# Tuning a nanobody against the antirestriction protein ArdA

The target was ArdA from Bacillota, an acidic antirestriction protein that mimics DNA. The chain used here may represent a single domain.

Target sequence: MRIYIANIGKYNEGELVGAWFTPPVDYDEMTERIGLNDRYEEYAIHDYELPFEIDEYTPIEEVNRLCAIVEDLPEDIQDELSELLCCFSSIEDIRVIKRNPINKVKNG

Starting nanobody (VHH) sequence: QLQLVESGGGLVQAGGSLRLSCTASGSIGEAGWFRQGPGKEREFVAYIGRSGRNTYYADSVKGRFTISRDNAKNTLYLQMNSLKSEDTAVYYCAAQPEGEDVSAVWGKGTRVTVSS

The two are predicted to dock like this:
Amino acid sequence: MRIYIANIGKYNEGELVGAWFTPPVDYDEMTERIGLNDRYEEYAIHDYELPFEIDEYTPIEEVNRLCAIVEDLPEDIQDELSELLCCFSSIEDIRVIKRNPINKVKNG
Amino acid sequence: QLQLVESGGGLVQAGGSLRLSCTASGSIGEAGWFRQGPGKEREFVAYIGRSGRNTYYADSVKGRFTISRDNAKNTLYLQMNSLKSEDTAVYYCAAQPEGEDVSAVWGKGTRVTVSS
């Protein structure tokens, strides 16, 4: 699992600056690697390799949380995540279903 | 090490279309198109992720320009439709080599002139 974080301020100055991170993403490491500071505050997720979809403005903390949930899943469940997410509303719902199979998806 | 060569620039009338290409000497990671108009600083135009699934555009070109890539050919494309005089610029492709972060390699640029 990886996400590509771009320095949007650098894009606005005509430079392509960004890097790949493995969640959990450390904020201090991110700021150091892609040059975020008081002058360049703006960043976004411009690419990713995840078993689930995210938006470019998804909070880094949310990505870290979702990746931690995926890592706790059995490996067979991880391999089927895209199919399972078609039937459920979130990764958290898959986690609950794995623990309590009787409570599996009735709504979606 | 990685080298990028743009092509497809030229003279076009306003409202017209042009397709730019950027051919790389090797595999391309994260990439984009930038442009520099007369007397202006270089500005972002479009971005495309390594897989080609994620794209982002400057507001000034949204709905008119489309970035794409063909990884088998190590090539980036910029389809420019509904061209305006303010699109006149030298267009540059930029890419991070596959497996490298932060540093981008730049092409020499291709000139696009939009006449009224």

The binding site on ArdA included the aromatic residues Tyr4, Tyr11 and Trp20, a loop carrying Leu16, and an acid-rich strand and loop running from Ile45 to Glu56. Numbering is sequential along each chain and follows no antibody scheme.

All structures and binding effects described here were computed, and none was measured. Each round mutated the incumbent, meaning the best design so far, and only mutations that improved on it were carried forward.

## Round 1: G49K

G49K, in the nanobody's CDR2, was expected to reduce affinity sharply and was discarded. Gly49 had only grazed target Asp47, and the lysine variant could not be placed reliably on ArdA. Although a positive charge looks attractive beside an acid, the loop may have needed glycine's small size or backbone freedom.

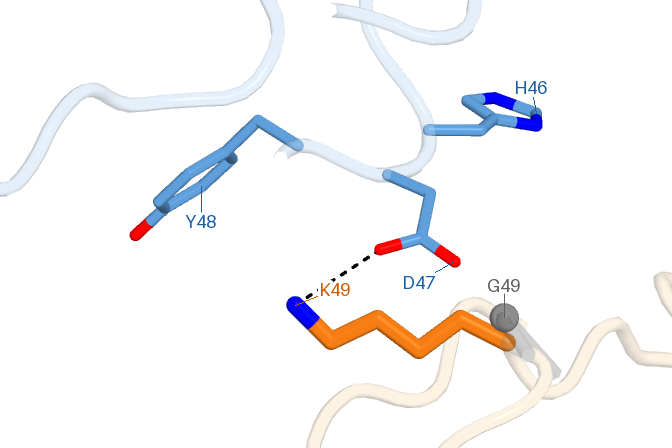
G49K is shown with the old side chain in gray, the new one in orange, and target His46, Asp47 and Tyr48 in blue. The close-ups each come from a single predicted structure, whose polar contacts are dashed; the discussion ignores those that don't recur across predictions.

## Round 2: G52R

G52R, further along CDR2, was predicted to enhance affinity and became part of the incumbent. The glycine had made no lasting contact. Arg52 formed a salt bridge with target Glu53, lay against Tyr48 and hydrogen-bonded to the Leu50 backbone, while its own backbone bonded to Asp47.

Nearby, binder Ser51 gained hydrogen bonds to target Asp47 and Glu49, while binder Arg50 and Arg53 lost their salt bridges. The closer fit to this acidic stretch apparently outweighed those losses.

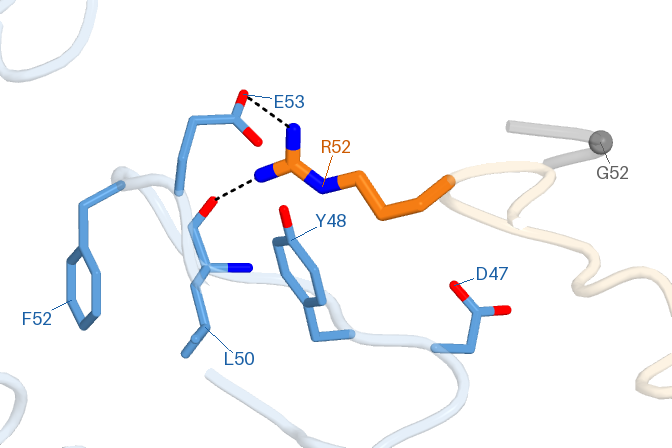
G52R is shown near target Asp47, Tyr48, Leu50 and Glu53, with the old binder laid onto the new pose.

## Round 3: Q96W

With Q96W in CDR3, predicted affinity fell steeply, and the incumbent stayed. Gln96 had rested against target Tyr4 and hydrogen-bonded to it and to the Gly18 backbone. The variant gave no trustworthy bound structure, perhaps because a bulky indole could neither fit there nor replace the amide's bonds.

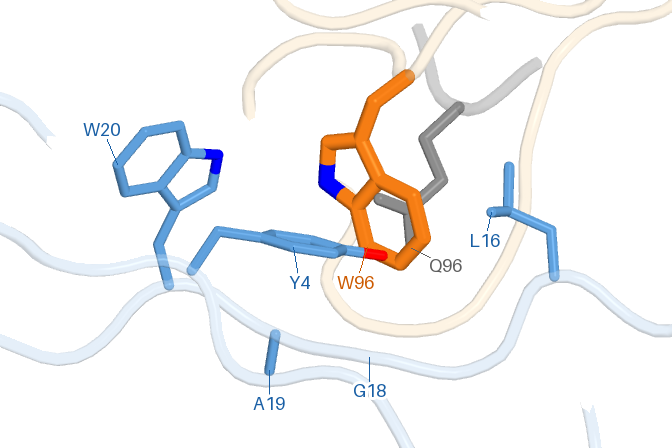
Q96W appears beside target Tyr4, Leu16, Gly18 and Trp20.

## Round 4: Y56H

Y56H, just past CDR2, was expected to reduce affinity and was dropped. Histidine kept tyrosine's packing against target His46 and Glu56 and added a hydrogen bond to Glu56. However, binder Ser51 and Arg52 lost their backbone bonds to target Asp47, and Ser51 also let go of Glu49. A new bond from binder Asn54 to Asp47 seemingly could not compensate.

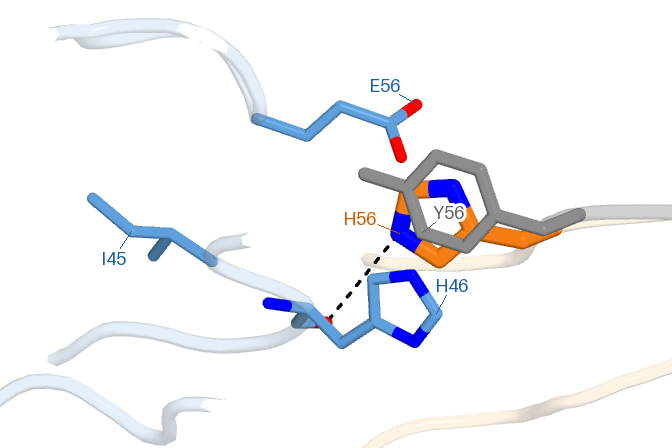
Y56H is drawn with target Ile45, His46 and Glu56.

## Round 5: R53Y

The CDR2 mutation R53Y left predicted affinity about the same and was not kept. Having lost its salt bridge in round 2, Arg53 only brushed target Asp47, and tyrosine found no steady partner. This position probably contributed little to the interface.

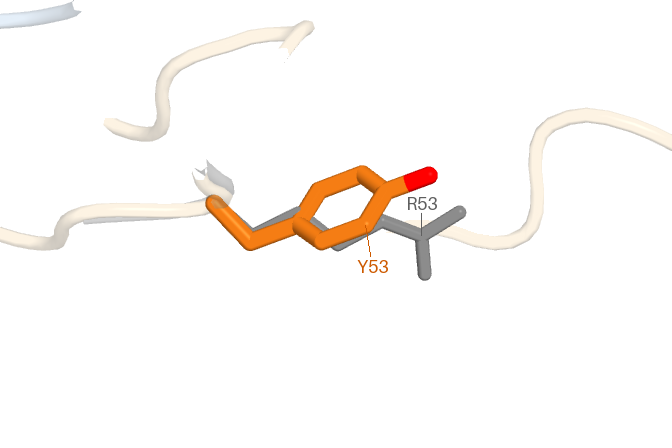
R53Y is shown with no target residue close enough to draw.

## Round 6: A104L

A104L, late in CDR3, was predicted to reduce affinity, so alanine remained. Both side chains touched target Leu16, but with leucine the backbone hydrogen bond between binder Val102 and target Gly18 disappeared. The extra bulk may have nudged the loop away without reaching any new partner.

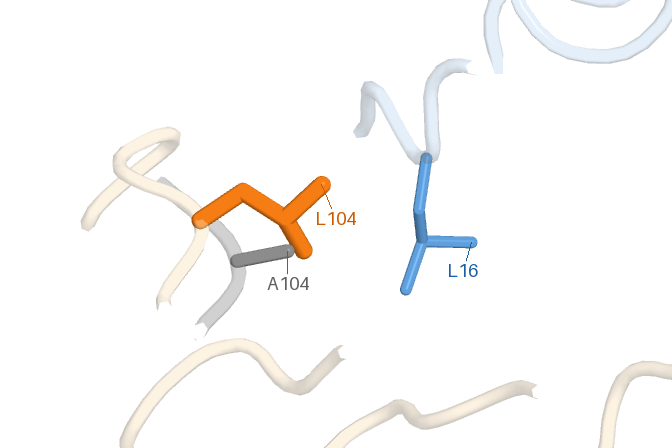
A104L is seen next to target Leu16.

## Round 7: S51V+N54R

Together, the CDR2 mutations S51V+N54R were expected to enhance affinity, and both joined G52R in the incumbent. Val51 gave up serine's hydrogen bond to target Glu49, kept the backbone bond to Asp47, and nestled against Trp20, Asp47 and Glu49.

Asn54 had scarcely reached target His46 and Tyr48. Arg54 packed against and hydrogen-bonded to Tyr48, bonded to the Ile54 backbone, and formed a salt bridge with Glu53. Added nonpolar contact and better charge pairing were both plausible benefits, but this round could not separate them.

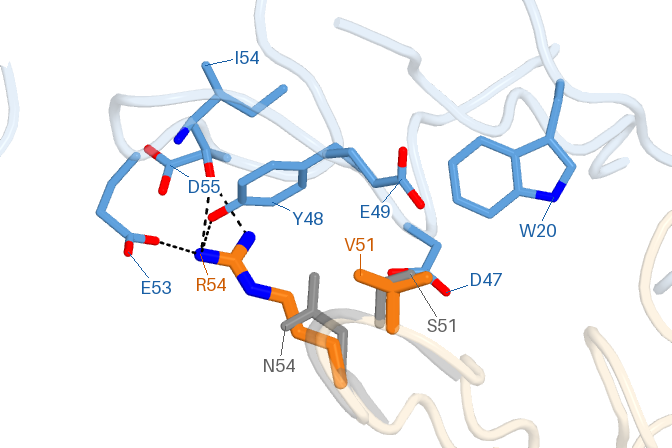
S51V+N54R is shown among target Trp20, Asp47, Tyr48, Glu49, Glu53 and Ile54.

## Round 8: V102L

V102L in CDR3 made no appreciable difference to predicted affinity, and valine stayed. Leucine preserved the backbone bond to target Gly18 and also reached Arg33 and Ile34. That extra packing brought no evident benefit.

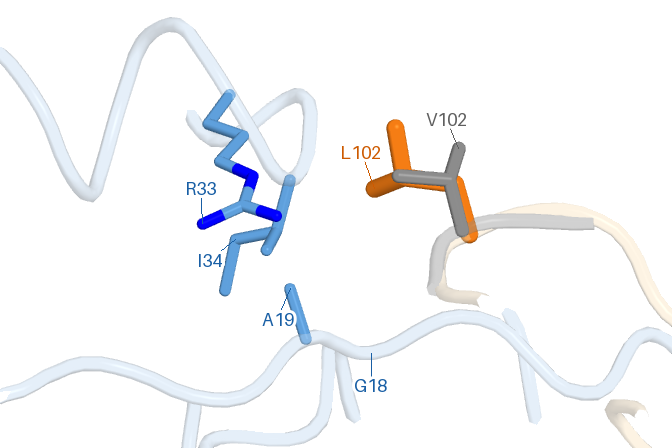
V102L appears with target Gly18, Ala19, Arg33 and Ile34.

## Round 9: E30F

E30F, in CDR1, was expected to reduce affinity greatly and was rejected. Glu30 had lain against target Tyr4 and Asp47, close to the latter's negative charge. Phenylalanine removed that repulsion and contacted Tyr4, Tyr11, Leu16 and His46, so the contacts alone did not explain the loss. A rigid ring with no polar group may have suited this partly polar spot poorly.

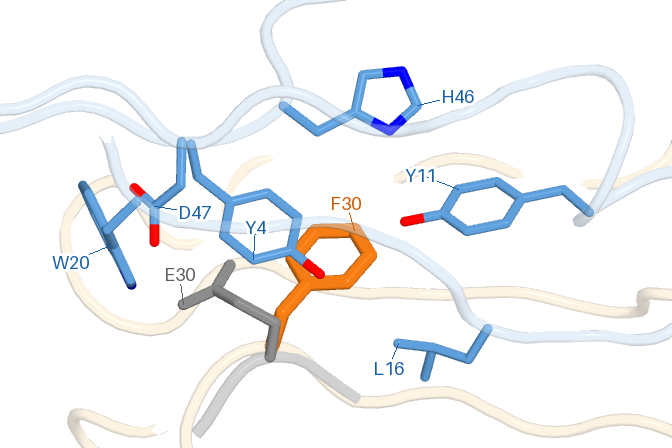
E30F is drawn among target Tyr4, Tyr11, Leu16, His46 and Asp47.

## Round 10: D101I

After D101I in CDR3, predicted affinity was essentially unchanged, and the incumbent stood. Asp101 had touched target Ala19, bonded to the Trp20 backbone and formed a salt bridge with Arg33, whereas isoleucine only skimmed Gly18 and Ala19. Binder Glu100 took over the salt bridge, which may have cushioned the change.

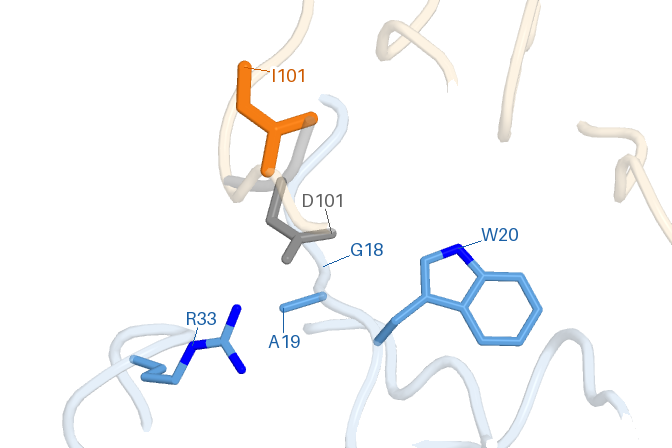
D101I is shown near target Gly18, Ala19, Trp20 and Arg33.

## Round 11: Y47S

Y47S, at the entrance to CDR2, was predicted to enhance affinity and was carried forward. Tyr47 had pressed against target Tyr11 and His46, which serine hardly reached. Meanwhile, binder Glu30 moved away from the like charge of target Asp47, hydrogen-bonded to Tyr11, and packed against Tyr11 and Leu16. Removing the ring probably helped by making room for this neighbor.

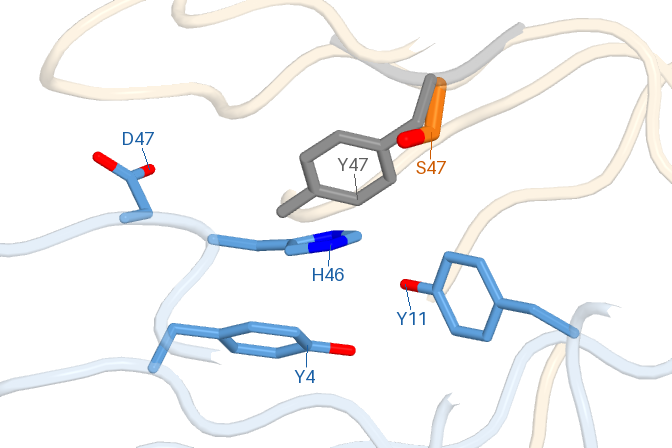
Y47S appears beside target Tyr4, Tyr11, His46 and Asp47.

## Round 12: E30W

For E30W, the prediction was a large reduction in affinity, so glutamate remained. In the new incumbent, Glu30 hydrogen-bonded to target Tyr11 and His46 while sitting against Tyr4, Tyr11 and Leu16. No dependable binding arrangement emerged with tryptophan. As with phenylalanine, a large aromatic group seemed a poor substitute for the carboxylate.

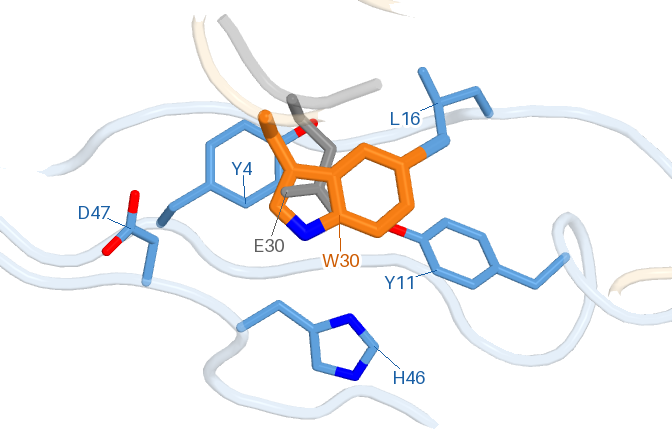
E30W is seen with target Tyr4, Tyr11, Leu16, His46 and Asp47.

## Round 13: E30Q

E30Q was expected to reduce affinity and was set aside. Glutamine lay against target Tyr4 and Asp47 but lacked glutamate's hydrogen bonds to Tyr11 and His46 and its contact with Leu16. Because these side chains are similar in size, the result suggested that the charged, hydrogen-bond-accepting tip mattered.

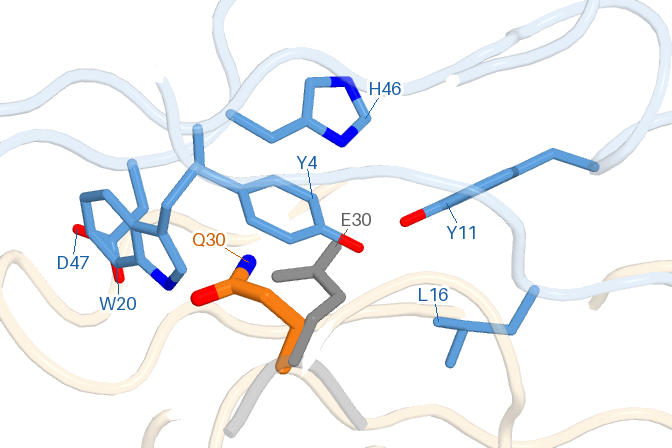
E30Q is shown among target Tyr4, Tyr11, Leu16, His46 and Asp47.

## Round 14: G99L

G99L in CDR3 was predicted to be neutral for affinity and was not adopted. Neither glycine nor leucine made persistent contact with ArdA, so the added hydrophobic surface apparently had nothing to lie against.

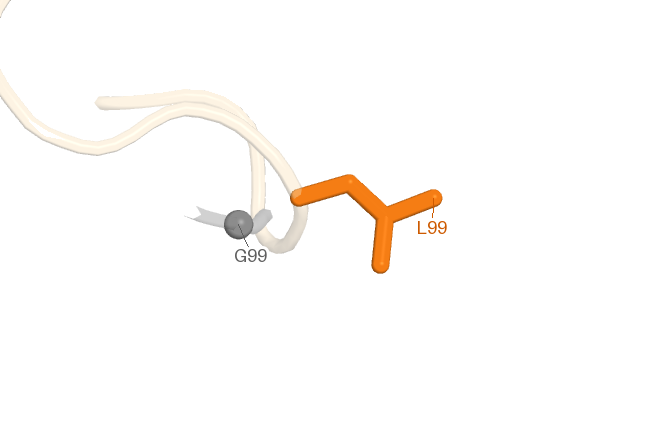
G99L is shown without target residues, none being near enough to draw.

## Round 15: R54K

With R54K, predicted affinity held roughly level, and arginine stayed. Lysine still touched target Tyr48 but lost the salt bridge to Glu53 and the hydrogen bonds to Tyr48 and the Ile54 backbone. Those bonds therefore seemed dispensable. A long cationic side chain may have sufficed, or Val51 may have supplied much of the gain in round 7.

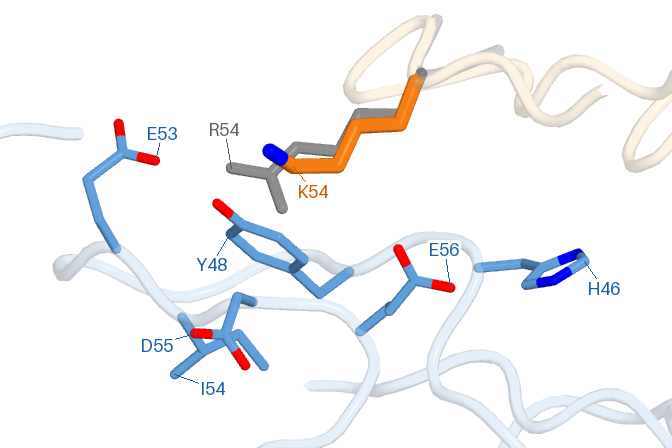
R54K is drawn near target Tyr48, Glu53, Ile54 and Asp55.

## Round 16: R52Y

R52Y was expected to reduce affinity and did not displace the incumbent. Tyrosine kept the backbone bond to target Asp47 and both touched and hydrogen-bonded to Tyr48 and Glu53, but the salt bridge was gone. Binder Arg54 also lost its hold on Tyr48 and Glu53. Neutral hydrogen bonds apparently could not replace charge pairing at this acidic patch.

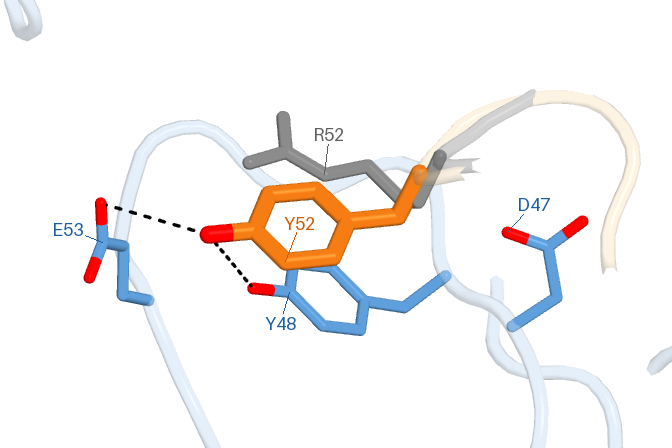
R52Y appears with target Asp47, Tyr48 and Glu53.

## Round 17: Y56L

Y56L lowered predicted affinity, so tyrosine was retained. Tyr56 had rested on target His46 and Glu56 and hydrogen-bonded to the Ile45 backbone, while leucine made only glancing contact. Taken with the histidine result, this suggested that the position benefited from tyrosine's full ring and reach.

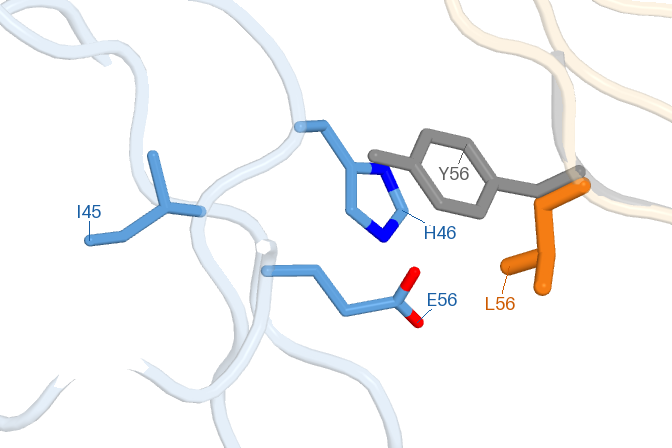
Y56L is seen beside target Ile45, His46 and Glu56.

## Round 18: E30D

E30D was predicted to reduce affinity and was discarded. Aspartate kept the charge and hydrogen-bonded to target Tyr4 and Tyr11, but lost glutamate's bond to His46 and its packing against Tyr11 and Leu16. Being one methylene shorter, it probably could not span the same partners.

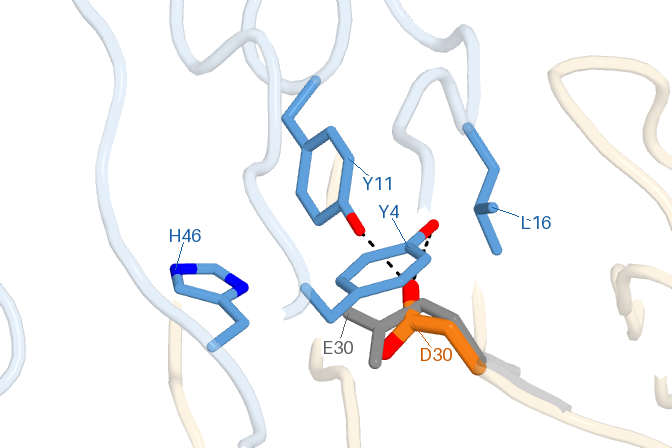
E30D is shown with target Tyr4, Tyr11, Leu16 and His46.

## Round 19: S47H

S47H was expected to reduce affinity severely, and serine stayed. Histidine packed against target Tyr11 and His46, which serine had only grazed, and hydrogen-bonded to Tyr11. Binder Glu30 lost its contacts with Tyr11 and Leu16 and returned to the vicinity of target Asp47. This mirrored round 11 and supported the inference that a ring at binder position 47 displaced Glu30.

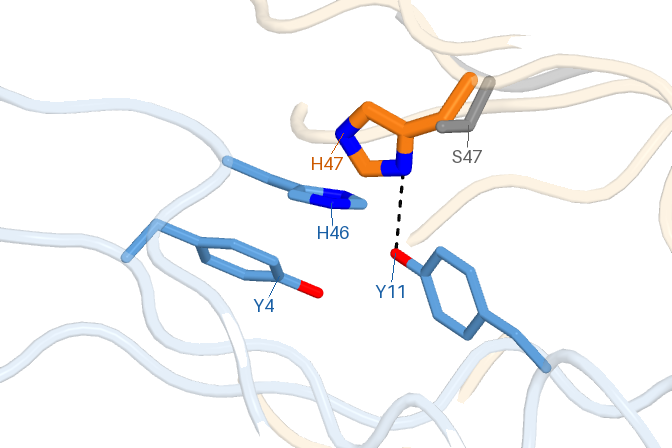
S47H is drawn beside target Tyr4, Tyr11 and His46.

## The final design

The best design carried Y47S+S51V+G52R+N54R. These mutations were expected to enhance affinity greatly over the starting nanobody, and the interface was modelled with confidence.

Final sequence: QLQLVESGGGLVQAGGSLRLSCTASGSIGEAGWFRQGPGKEREFVASIGRVRRRTYYADSVKGRFTISRDNAKNTLYLQMNSLKSEDTAVYYCAAQPEGEDVSAVWGKGTRVTVSS

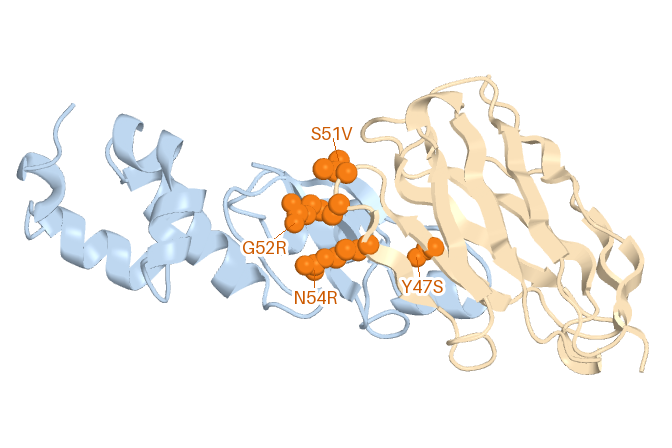
The whole final complex is shown with ArdA in pale blue, the nanobody in pale orange, and the side chains changed by Y47S+S51V+G52R+N54R as orange spheres.

## What ArdA wants from a binder

The predictions favored glutamate at binder position 30, reaching target Tyr11 and His46, together with a small residue such as serine at position 47 to leave it room. Along the acidic stretch, they favored a CDR2 whose backbone bonded to target Asp47, with glycine at 49 and arginine at 52 to pair with target Glu53. Valine at 51 and arginine at 54 were favored as a pair, with lysine about as good at 54.

Binder Tyr56, Gln96 and Ala104 each fared better than the replacements tried, pointing to a long polar aromatic, an amide and a small nonpolar side chain, respectively. Framework residues Phe34, Arg42 and Phe44 contacted the target from Tyr11 to Leu16 but were never varied.

The predictions disfavored rings at binder positions 30 and 47, a shorter or neutral side chain at 30, tyrosine in place of the charge at 52, and the larger residues tried at 49, 96 and 104. Mutations at 53, 99, 101 and 102 made little difference. Overall, they favored side chains that left their neighbors well placed, even at the cost of direct contact with ArdA.